The starting design was a 93-residue minibinder that lay against its target, a MaoC domain protein dehydratase, using one strand and two helices.

Target sequence: MPSFNIREGGALPRRDFKADTVQLFLYNAAIWNPHRIHYDLSYTQEHEGHPQLLIDGPLQGDWLTQMVEEWLDGEGELTAFRYSNRQAAYIGEVLIAEGRVTSCDGMVAELSLCLTKQDGITTTVAVANVRFT

Starting design: GEENLSYDADKGNLVSVNVDLKDPQSIQDAGAHFIAFSLFRYMKKHGITDLEKKALKLIKEGKKPNEKFLEVAKKAIEENPGEKKATLEVPVD

Modelled complex:
């Protein structure tokens, strides 16, 4: 169990995430994603109109599950998870992961999660359900 | 749906992803979401915390982790001619 009371409105510990070009390359190799916006800057700027390489949408999902798993600290399981990528996130930007308990009932909880840029733009929203063991 | 991915352990570890069946890039992106979640589960199951080490292992093994996803996508195209939007449901281990 987490070291604090599980209750509606309780916050998960904040996490900050950032990716560099090596991390993006290895991640995209592992998930078989050849999309040029993750490694080809001139293509990304000139053909897709983005100022920088994009952080993968699914990597942002994985960062949120990482925050949840750290909060669970081996004392629970993720039983449901869903996310929506809202705005582009770029290499070198720090994404702030935050979450809170939106409901709980005995040994289960639902969490609302998000990633935001330092300027407050939300890049990803998610909901997780967990079951404590 | 608006979700890029949803997962439900109580439905047989089912992953659902939304695709535009007429857009090859949309299918590739949906596959990336599916594979990424499968990778998360694999890393958790095997106690792997180092993403770089995991990526190297998968590259050396030469695995094609998207084959099951592509089978489901192909079937959806065949069974829903002319349809743009679909939800693909693929179980994960």

The binder's strand paired backbone to backbone with the target strand running from Thr79 to Tyr83. Its first helix stretched from the target's His35 past Pro58 to Glu69, while its second covered the target's Leu26, Tyr27, Ala30 and Trp32. All structures and binding effects described here were computed, not measured. Each round made several mutations in the running best binder and was judged against it.

Round 1 put phenylalanine in place of Leu5, arginine in place of Phe40, tyrosine in place of Lys54 and lysine in place of Glu83. Predicted binding was stronger, and this became the running best. Phe5 kept the strand pairing and reached the target's Phe81 as well as Tyr83, plausibly a good match of aromatic rings. Arg40 traded the target's Glu69 and Leu78 for Asp62 and Gln66 and hydrogen-bonded to Thr65. The other two made no lasting target contact, and no single mutation could be credited.

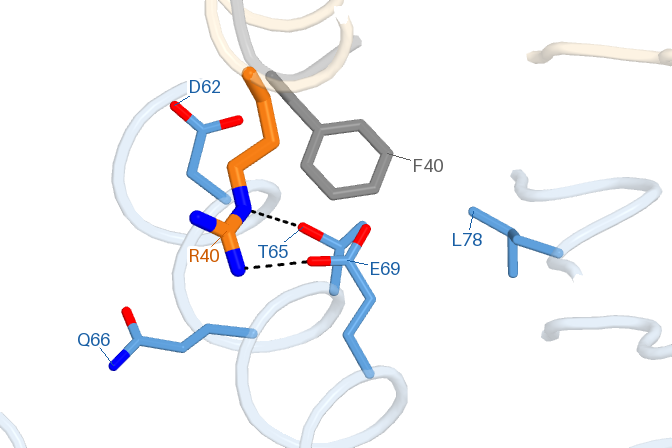
Arginine in place of Phe40 near the target's Asp62, Thr65, Gln66, Glu69 and Leu78, with the old side chain gray, the new one orange and target residues blue. Only one of the repeated predictions is pictured each time, with dashes for its possible hydrogen bonds; only those that persist from model to model count as bonds in the text.

Round 2 tried isoleucine in place of Ala32 and lysine in place of Ala55. The modelled interaction got much weaker. Ile32 touched the target's Ile31 as well as Asn33, but Lys55 lost alanine's contacts with the target's Leu26 and Ala30, and the binder's Gln25 let go of the target's His35. The new side chains may have shifted the helices.

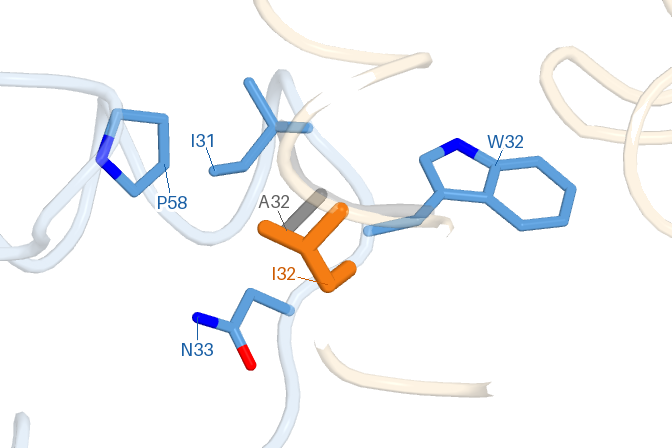
Isoleucine in place of Ala32, beside the target's Ile31, Trp32, Asn33 and Pro58.

With tryptophan in place of Phe5 and methionine in place of Leu39, round 3 was predicted to bind far more weakly. Trp5 kept the same partners, and Met39 moved from the target's Ala30 to Tyr27 and Ile31. Packing against the target's Ala80 and Asn85 disappeared, so the larger ring may have disturbed the strand.

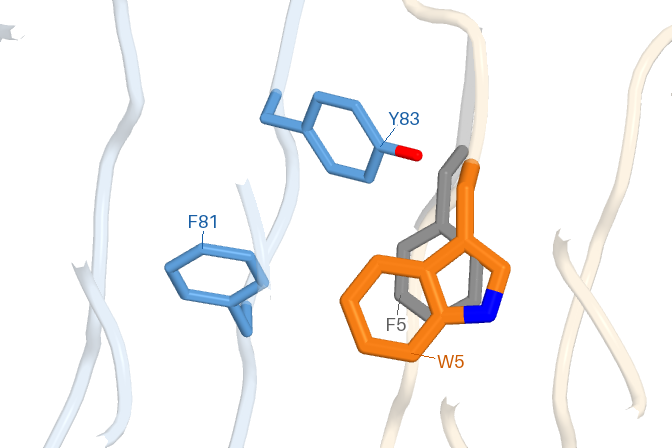
Tryptophan in place of Phe5, with the target's Phe81 and Tyr83.

Round 4 combined tyrosine in place of Glu3, leucine in place of both Phe5 and Phe37, and aspartate in place of Arg40. Predicted binding was much weaker. Tyr3 gave up a salt bridge to the target's Arg82, and the leucines lost packing against its Phe81 and Leu78. Asp40 also set a negative charge beside the target's Asp62, probably adding repulsion.

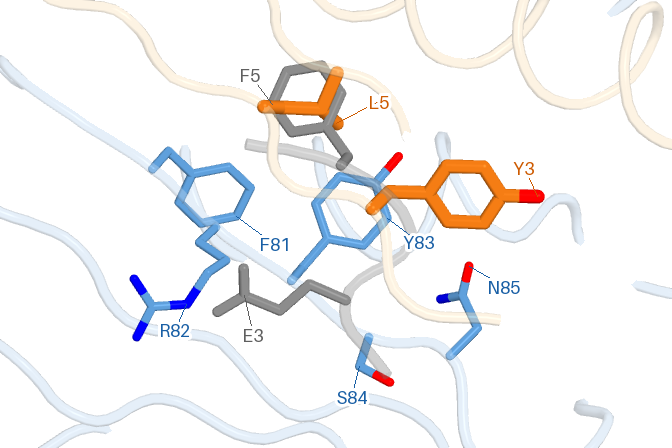
Tyrosine in place of Glu3 and leucine in place of Phe5, along the target's Phe81 to Asn85.

Round 5 brought glutamine in place of Glu2, alanine in place of Tyr7, leucine in place of Ala9 and glutamate in place of Lys64. Together they were predicted to diminish binding. Ala7 held its backbone hydrogen bond to the target's Phe81 but no longer covered Thr79 and Ala80. The other three kept their contacts, making the missing ring the likeliest cause.

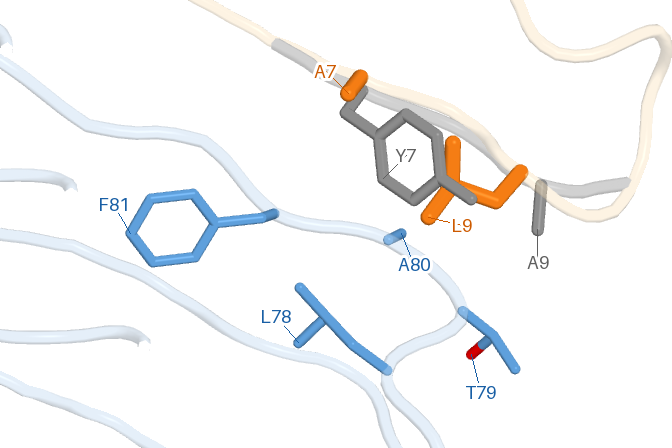
Alanine in place of Tyr7 and leucine in place of Ala9, along the target's Leu78 to Phe81.

Round 6 put tyrosine in place of Pro65 and lysine in place of Glu78. The design was predicted to bind more tightly and became the running best. Neither new residue touched the target steadily, although the proline had rested on its Trp32. Elsewhere, the binder's Leu51 reached the target's Leu26, and the binder's Ile59 gained contact with the target's Ala30 and a backbone hydrogen bond to Trp32. Removing a rigid proline may have let the second helix settle, though that mutation was not tested alone.

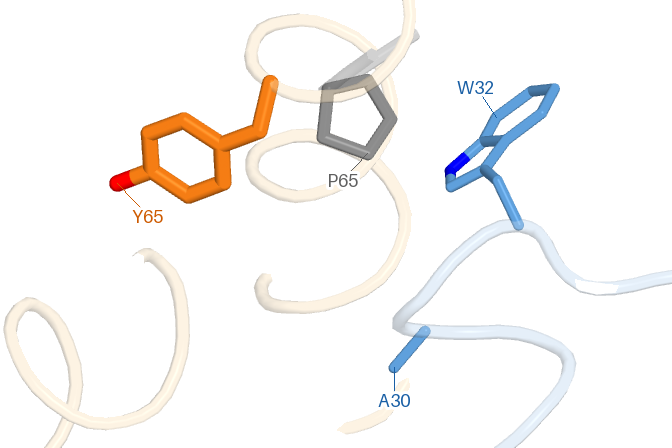
Tyrosine in place of Pro65, with the target's Ala30 and Trp32.

In round 7, with isoleucine in place of Tyr7 and valine in place of Lys63, the modelled interaction got weaker. Val63 still met the target's Trp32, but Ile7, like alanine before it, failed to cover the target's Thr79 and Ala80. This again suggested a need for a broad ring, although the first helix also lost contacts.

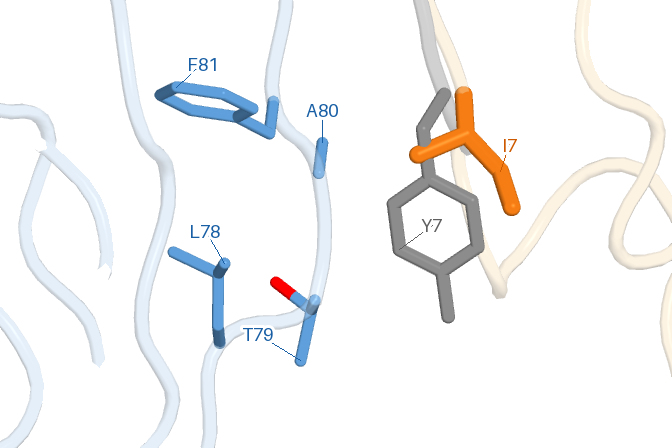
Isoleucine in place of Tyr7, along the target's Leu78 to Phe81.

Round 8 tested lysine in place of Ala9, glutamate in place of Gln28, alanine in place of Leu39 and valine in place of Ile59. Predicted binding hardly changed, so the running best stood. Lys9 formed a salt bridge with the target's Glu77 while the binder's Lys44 lost one. Glu28 stayed on the target's Pro34, and both shortened side chains left its Ala30. Gains and losses may have cancelled.

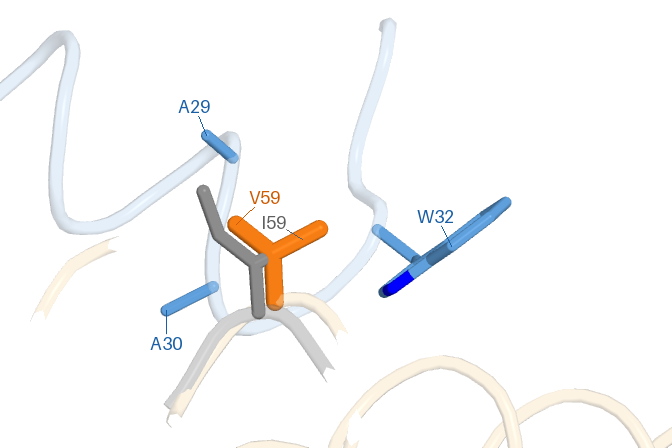
Valine in place of Ile59, beside the target's Ala29, Ala30 and Trp32.

Leucine in place of Asn4 and glutamate in place of Gly62 made up round 9, and predicted binding was weaker. Asn4 had hydrogen-bonded to the target's backbone at Tyr83 and Asn85, whereas leucine only grazed that strand. This loosening probably outweighed Glu62's closer contact with the target's Ala30 and Trp32.

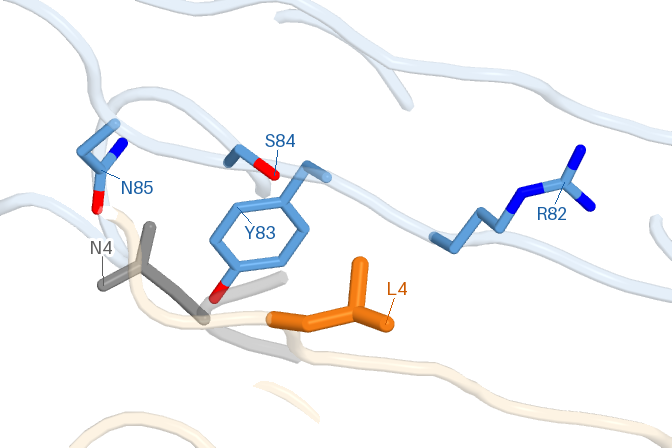
Leucine in place of Asn4, along the target's Arg82 to Asn85.

Round 10 introduced glutamine in place of Glu2, methionine in place of Phe5, aspartate in place of Ala32 and alanine in place of Lys44. The modelled interaction stayed about level. Gln2 remained peripheral, and Met5 reached the same target rings as phenylalanine. Asp32 added a hydrogen bond to the target's Asn33, perhaps helping offset the lost salt bridges from Lys44 to the target's Glu69 and Glu77.

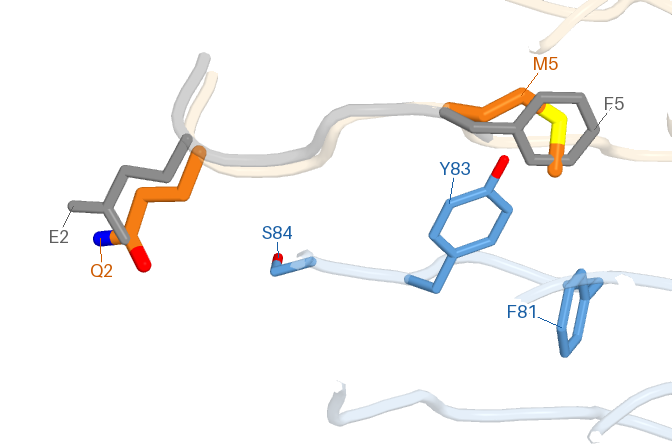
Methionine in place of Phe5 and glutamine in place of Glu2, with the target's Phe81, Tyr83 and Ser84.

Round 11, with aspartate in place of Glu2 and arginine in place of Ala55, left predicted binding much as it was. Asp2 still only brushed the target's Ser84, and Arg55 leaned on its Leu26. Tolerance of a long, positive side chain here hinted that Ile32 had been the greater problem in round 2, though the running best had since changed.

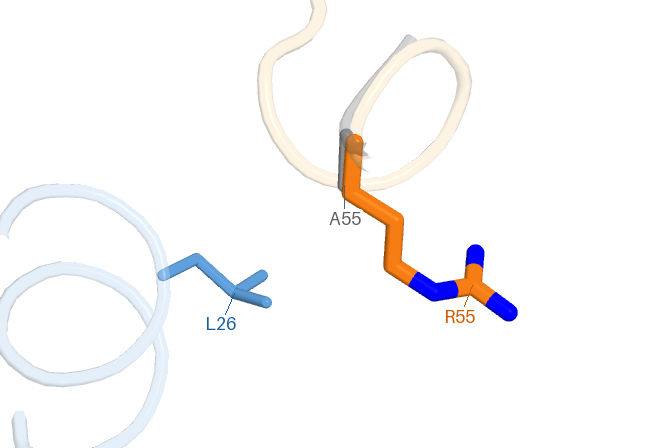
Arginine in place of Ala55, beside the target's Leu26.

Round 12 used valine in place of Asn4 and phenylalanine in place of Tyr7, with little effect on predicted binding. Valine lost the target's Asn85 but, unlike leucine, preserved the backbone pairing with Tyr83. Phe7 kept all of tyrosine's contacts, suggesting that the ring mattered more than its hydroxyl.

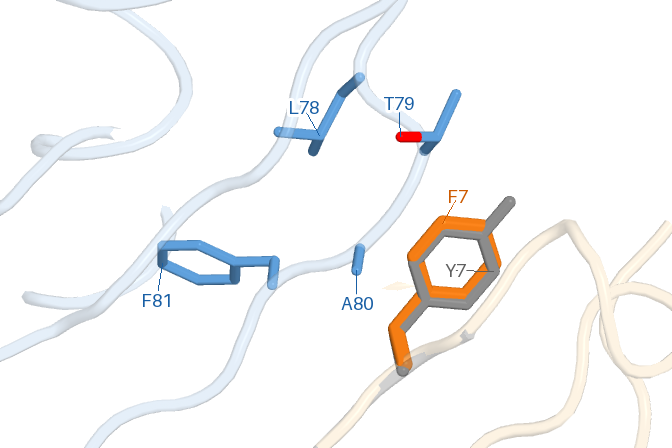
Phenylalanine in place of Tyr7, along the target's Leu78 to Phe81.

Round 13 put aspartate in place of Glu3, serine in place of Ala9, asparagine in place of Asp10 and histidine in place of Lys44. The variant was predicted to bind about as tightly. Asp3 retained the salt bridge to the target's Arg82, and Ser9 added a hydrogen bond to its Thr79. The salt bridges from binder positions 10 and 44 vanished, while a new one between Arg40 and the target's Asp62 may have compensated.

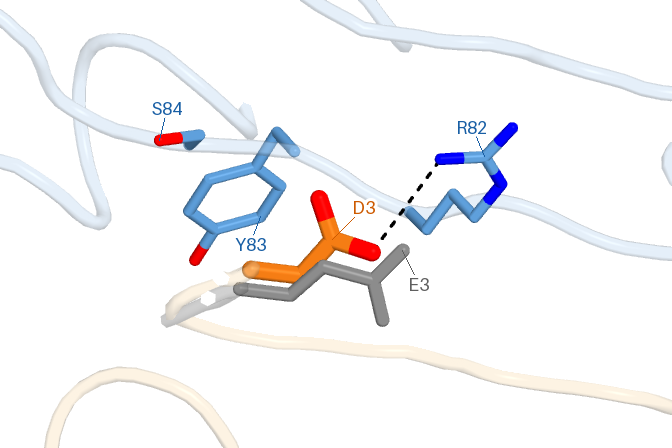
Aspartate in place of Glu3, with the target's Arg82, Tyr83 and Ser84.

Glutamate in place of Gln25 and phenylalanine in place of Arg40 followed in round 14. Predicted binding held steady. Glu25 kept the hydrogen bond to the target's His35, and Phe40 lay across the target's Asp62, Thr65, Gln66 and Glu69 without arginine's hydrogen bond. Since this restored the original residue, the gain in round 1 may have owed more to Phe5.

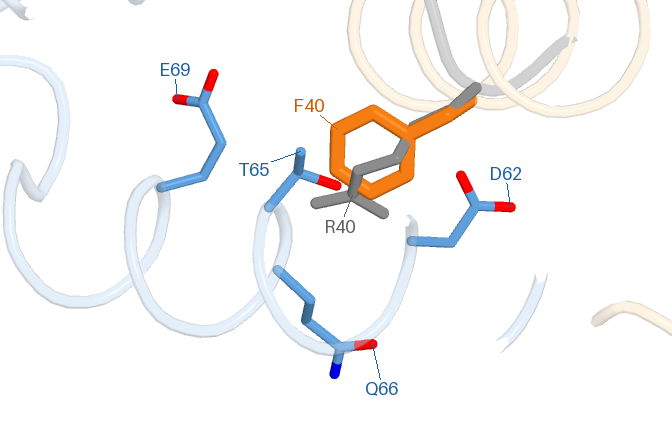
Phenylalanine in place of Arg40, against the target's Asp62, Thr65, Gln66 and Glu69.

Round 15 combined glycine in place of Asp8, leucine in place of Gln25, lysine in place of Ala32 and proline in place of Leu39. These were predicted to diminish binding sharply. The three original helix residues had touched the target's His35, Asn33 and Ala30, but the variant could not be placed reliably, leaving its contacts unknown. Proline within a helix and glycine within a strand could each have destabilized the fold.

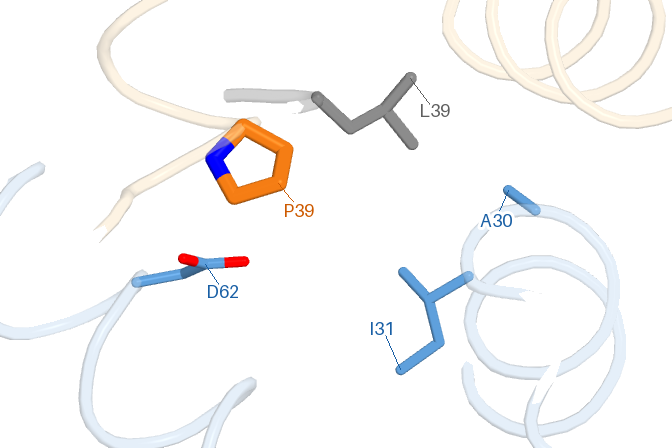
Proline in place of Leu39, laid onto the earlier design's pose near the target's Ala30, Ile31 and Asp62.

Round 16 tried valine in place of Ile35 and asparagine in place of Arg40, and the modelled interaction was essentially unchanged. Val35 still met the target's Ile31. Asn40 lost the target's Gln66 but kept Asp62 and the hydrogen bond to Thr65, so a positive charge seemed unnecessary there.

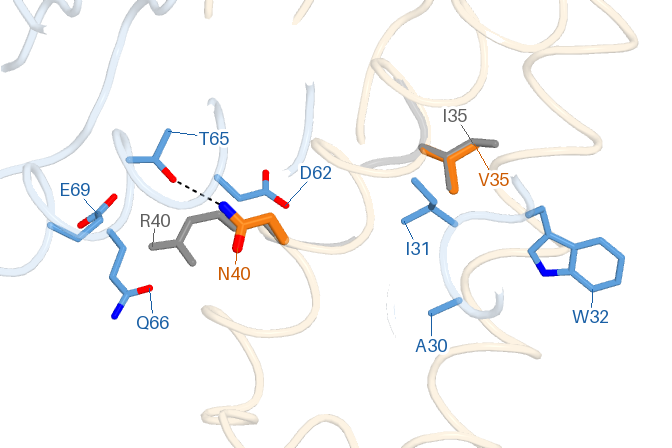
Asparagine in place of Arg40 and valine in place of Ile35, with target residues including Ile31, Asp62 and Thr65.

With tyrosine in place of Arg40 and leucine in place of Asn66, round 17 gave similar predicted binding. Tyr40 rested on the target's Thr65, Glu69 and Leu78 and hydrogen-bonded to Glu69 instead of Thr65, apparently an even trade. Leu66 remained against the target's Trp32.

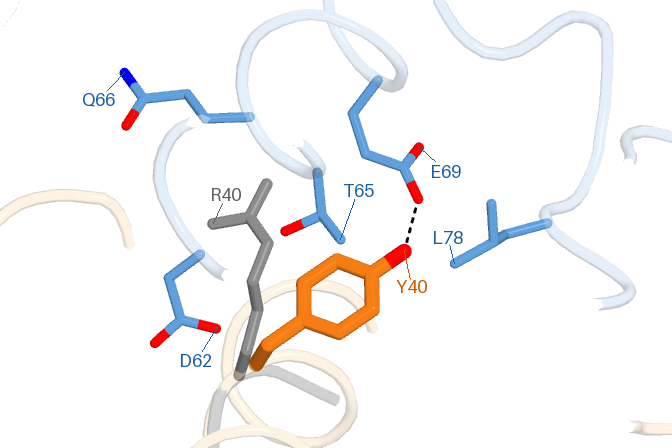
Tyrosine in place of Arg40, near the target's Asp62, Thr65, Gln66, Glu69 and Leu78.

Round 18 brought methionine in place of Leu51 and arginine in place of Lys63. Predicted binding barely moved. Met51 kept the target's Tyr27 but lost Leu26, and Arg63 stayed on the target's Trp32. Both mutations preserved the side chain's character, which probably explains the tolerance.

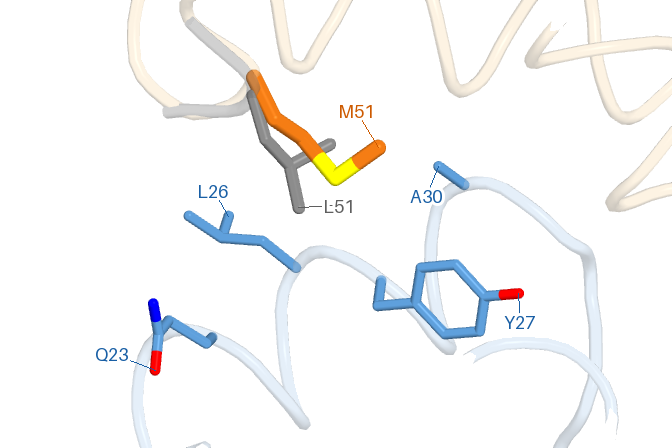
Methionine in place of Leu51, beside the target's Gln23, Leu26, Tyr27 and Ala30.

Round 19 paired phenylalanine in place of Arg40 with aspartate in place of Asn66. The modelled interaction was about as strong as before. Phe40 again spread over the target helix from Asp62 to Glu69, and Asp66 maintained contact with the target's Trp32, suggesting that neither site was very selective.

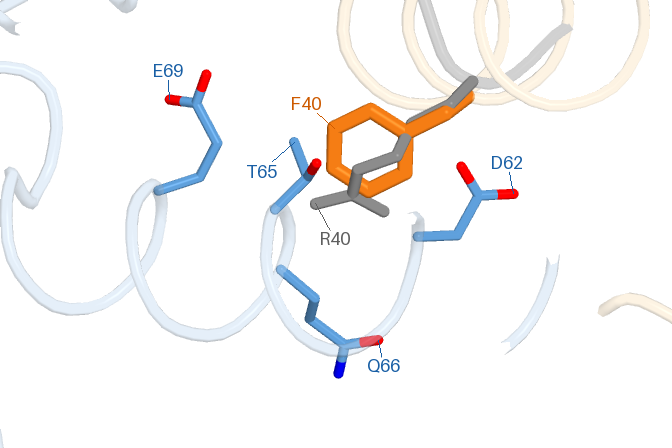
Phenylalanine in place of Arg40, with the target's Asp62, Thr65, Gln66 and Glu69.

The best design overall came from round 6 and carried Phe5, Arg40, Tyr54, Tyr65, Lys78 and Lys83. It was predicted to bind far more tightly than the starting design, with a confidently modelled interface.

Final design: GEENFSYDADKGNLVSVNVDLKDPQSIQDAGAHFIAFSLRRYMKKHGITDLEKYALKLIKEGKKYNEKFLEVAKKAIKENPGKKKATLEVPVD

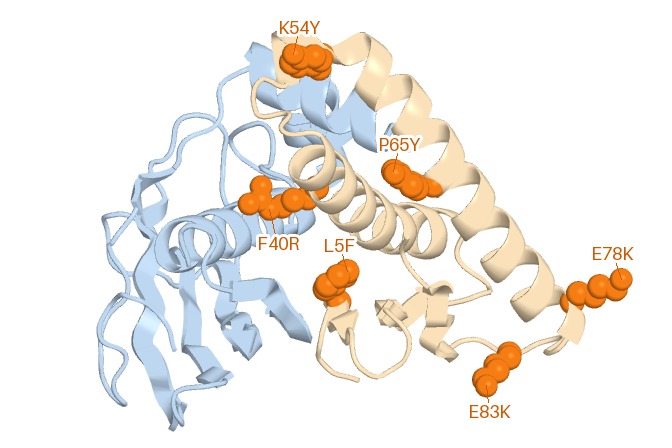
The final complex, with the target pale blue, the binder pale orange and side chains that differ from the start as orange spheres.

Against this target, the predictions favored a binder strand firmly paired with the target's Thr79 to Tyr83. That meant phenylalanine or methionine at binder position 5, reaching the target's Phe81 and Tyr83, and an aromatic ring at position 7, covering the target's Thr79 and Ala80. Asparagine or valine at position 4 preserved the pairing, and an acidic residue at position 3 matched the target's Arg82.

On the helices, the favored design kept His33 against the target's Pro58 and Tyr83, though that residue was never varied, and Phe37 against the target's Leu78. Hydrophobic side chains at binder positions 35, 51 and 59 covered the target patch from Leu26 to Trp32. Alanine or aspartate suited binder position 32, while position 40 accepted arginine, asparagine, phenylalanine or tyrosine. Tyr65 and Lys78 together seemed to help the binder indirectly.

The predictions argued against leucine at binder position 4, tryptophan or leucine at 5, alanine or isoleucine at 7, isoleucine or lysine at 32, proline within the first helix, and aspartate facing the target's Asp62. Each of these arrived alongside other mutations, so each remains a suspect rather than a proven cause.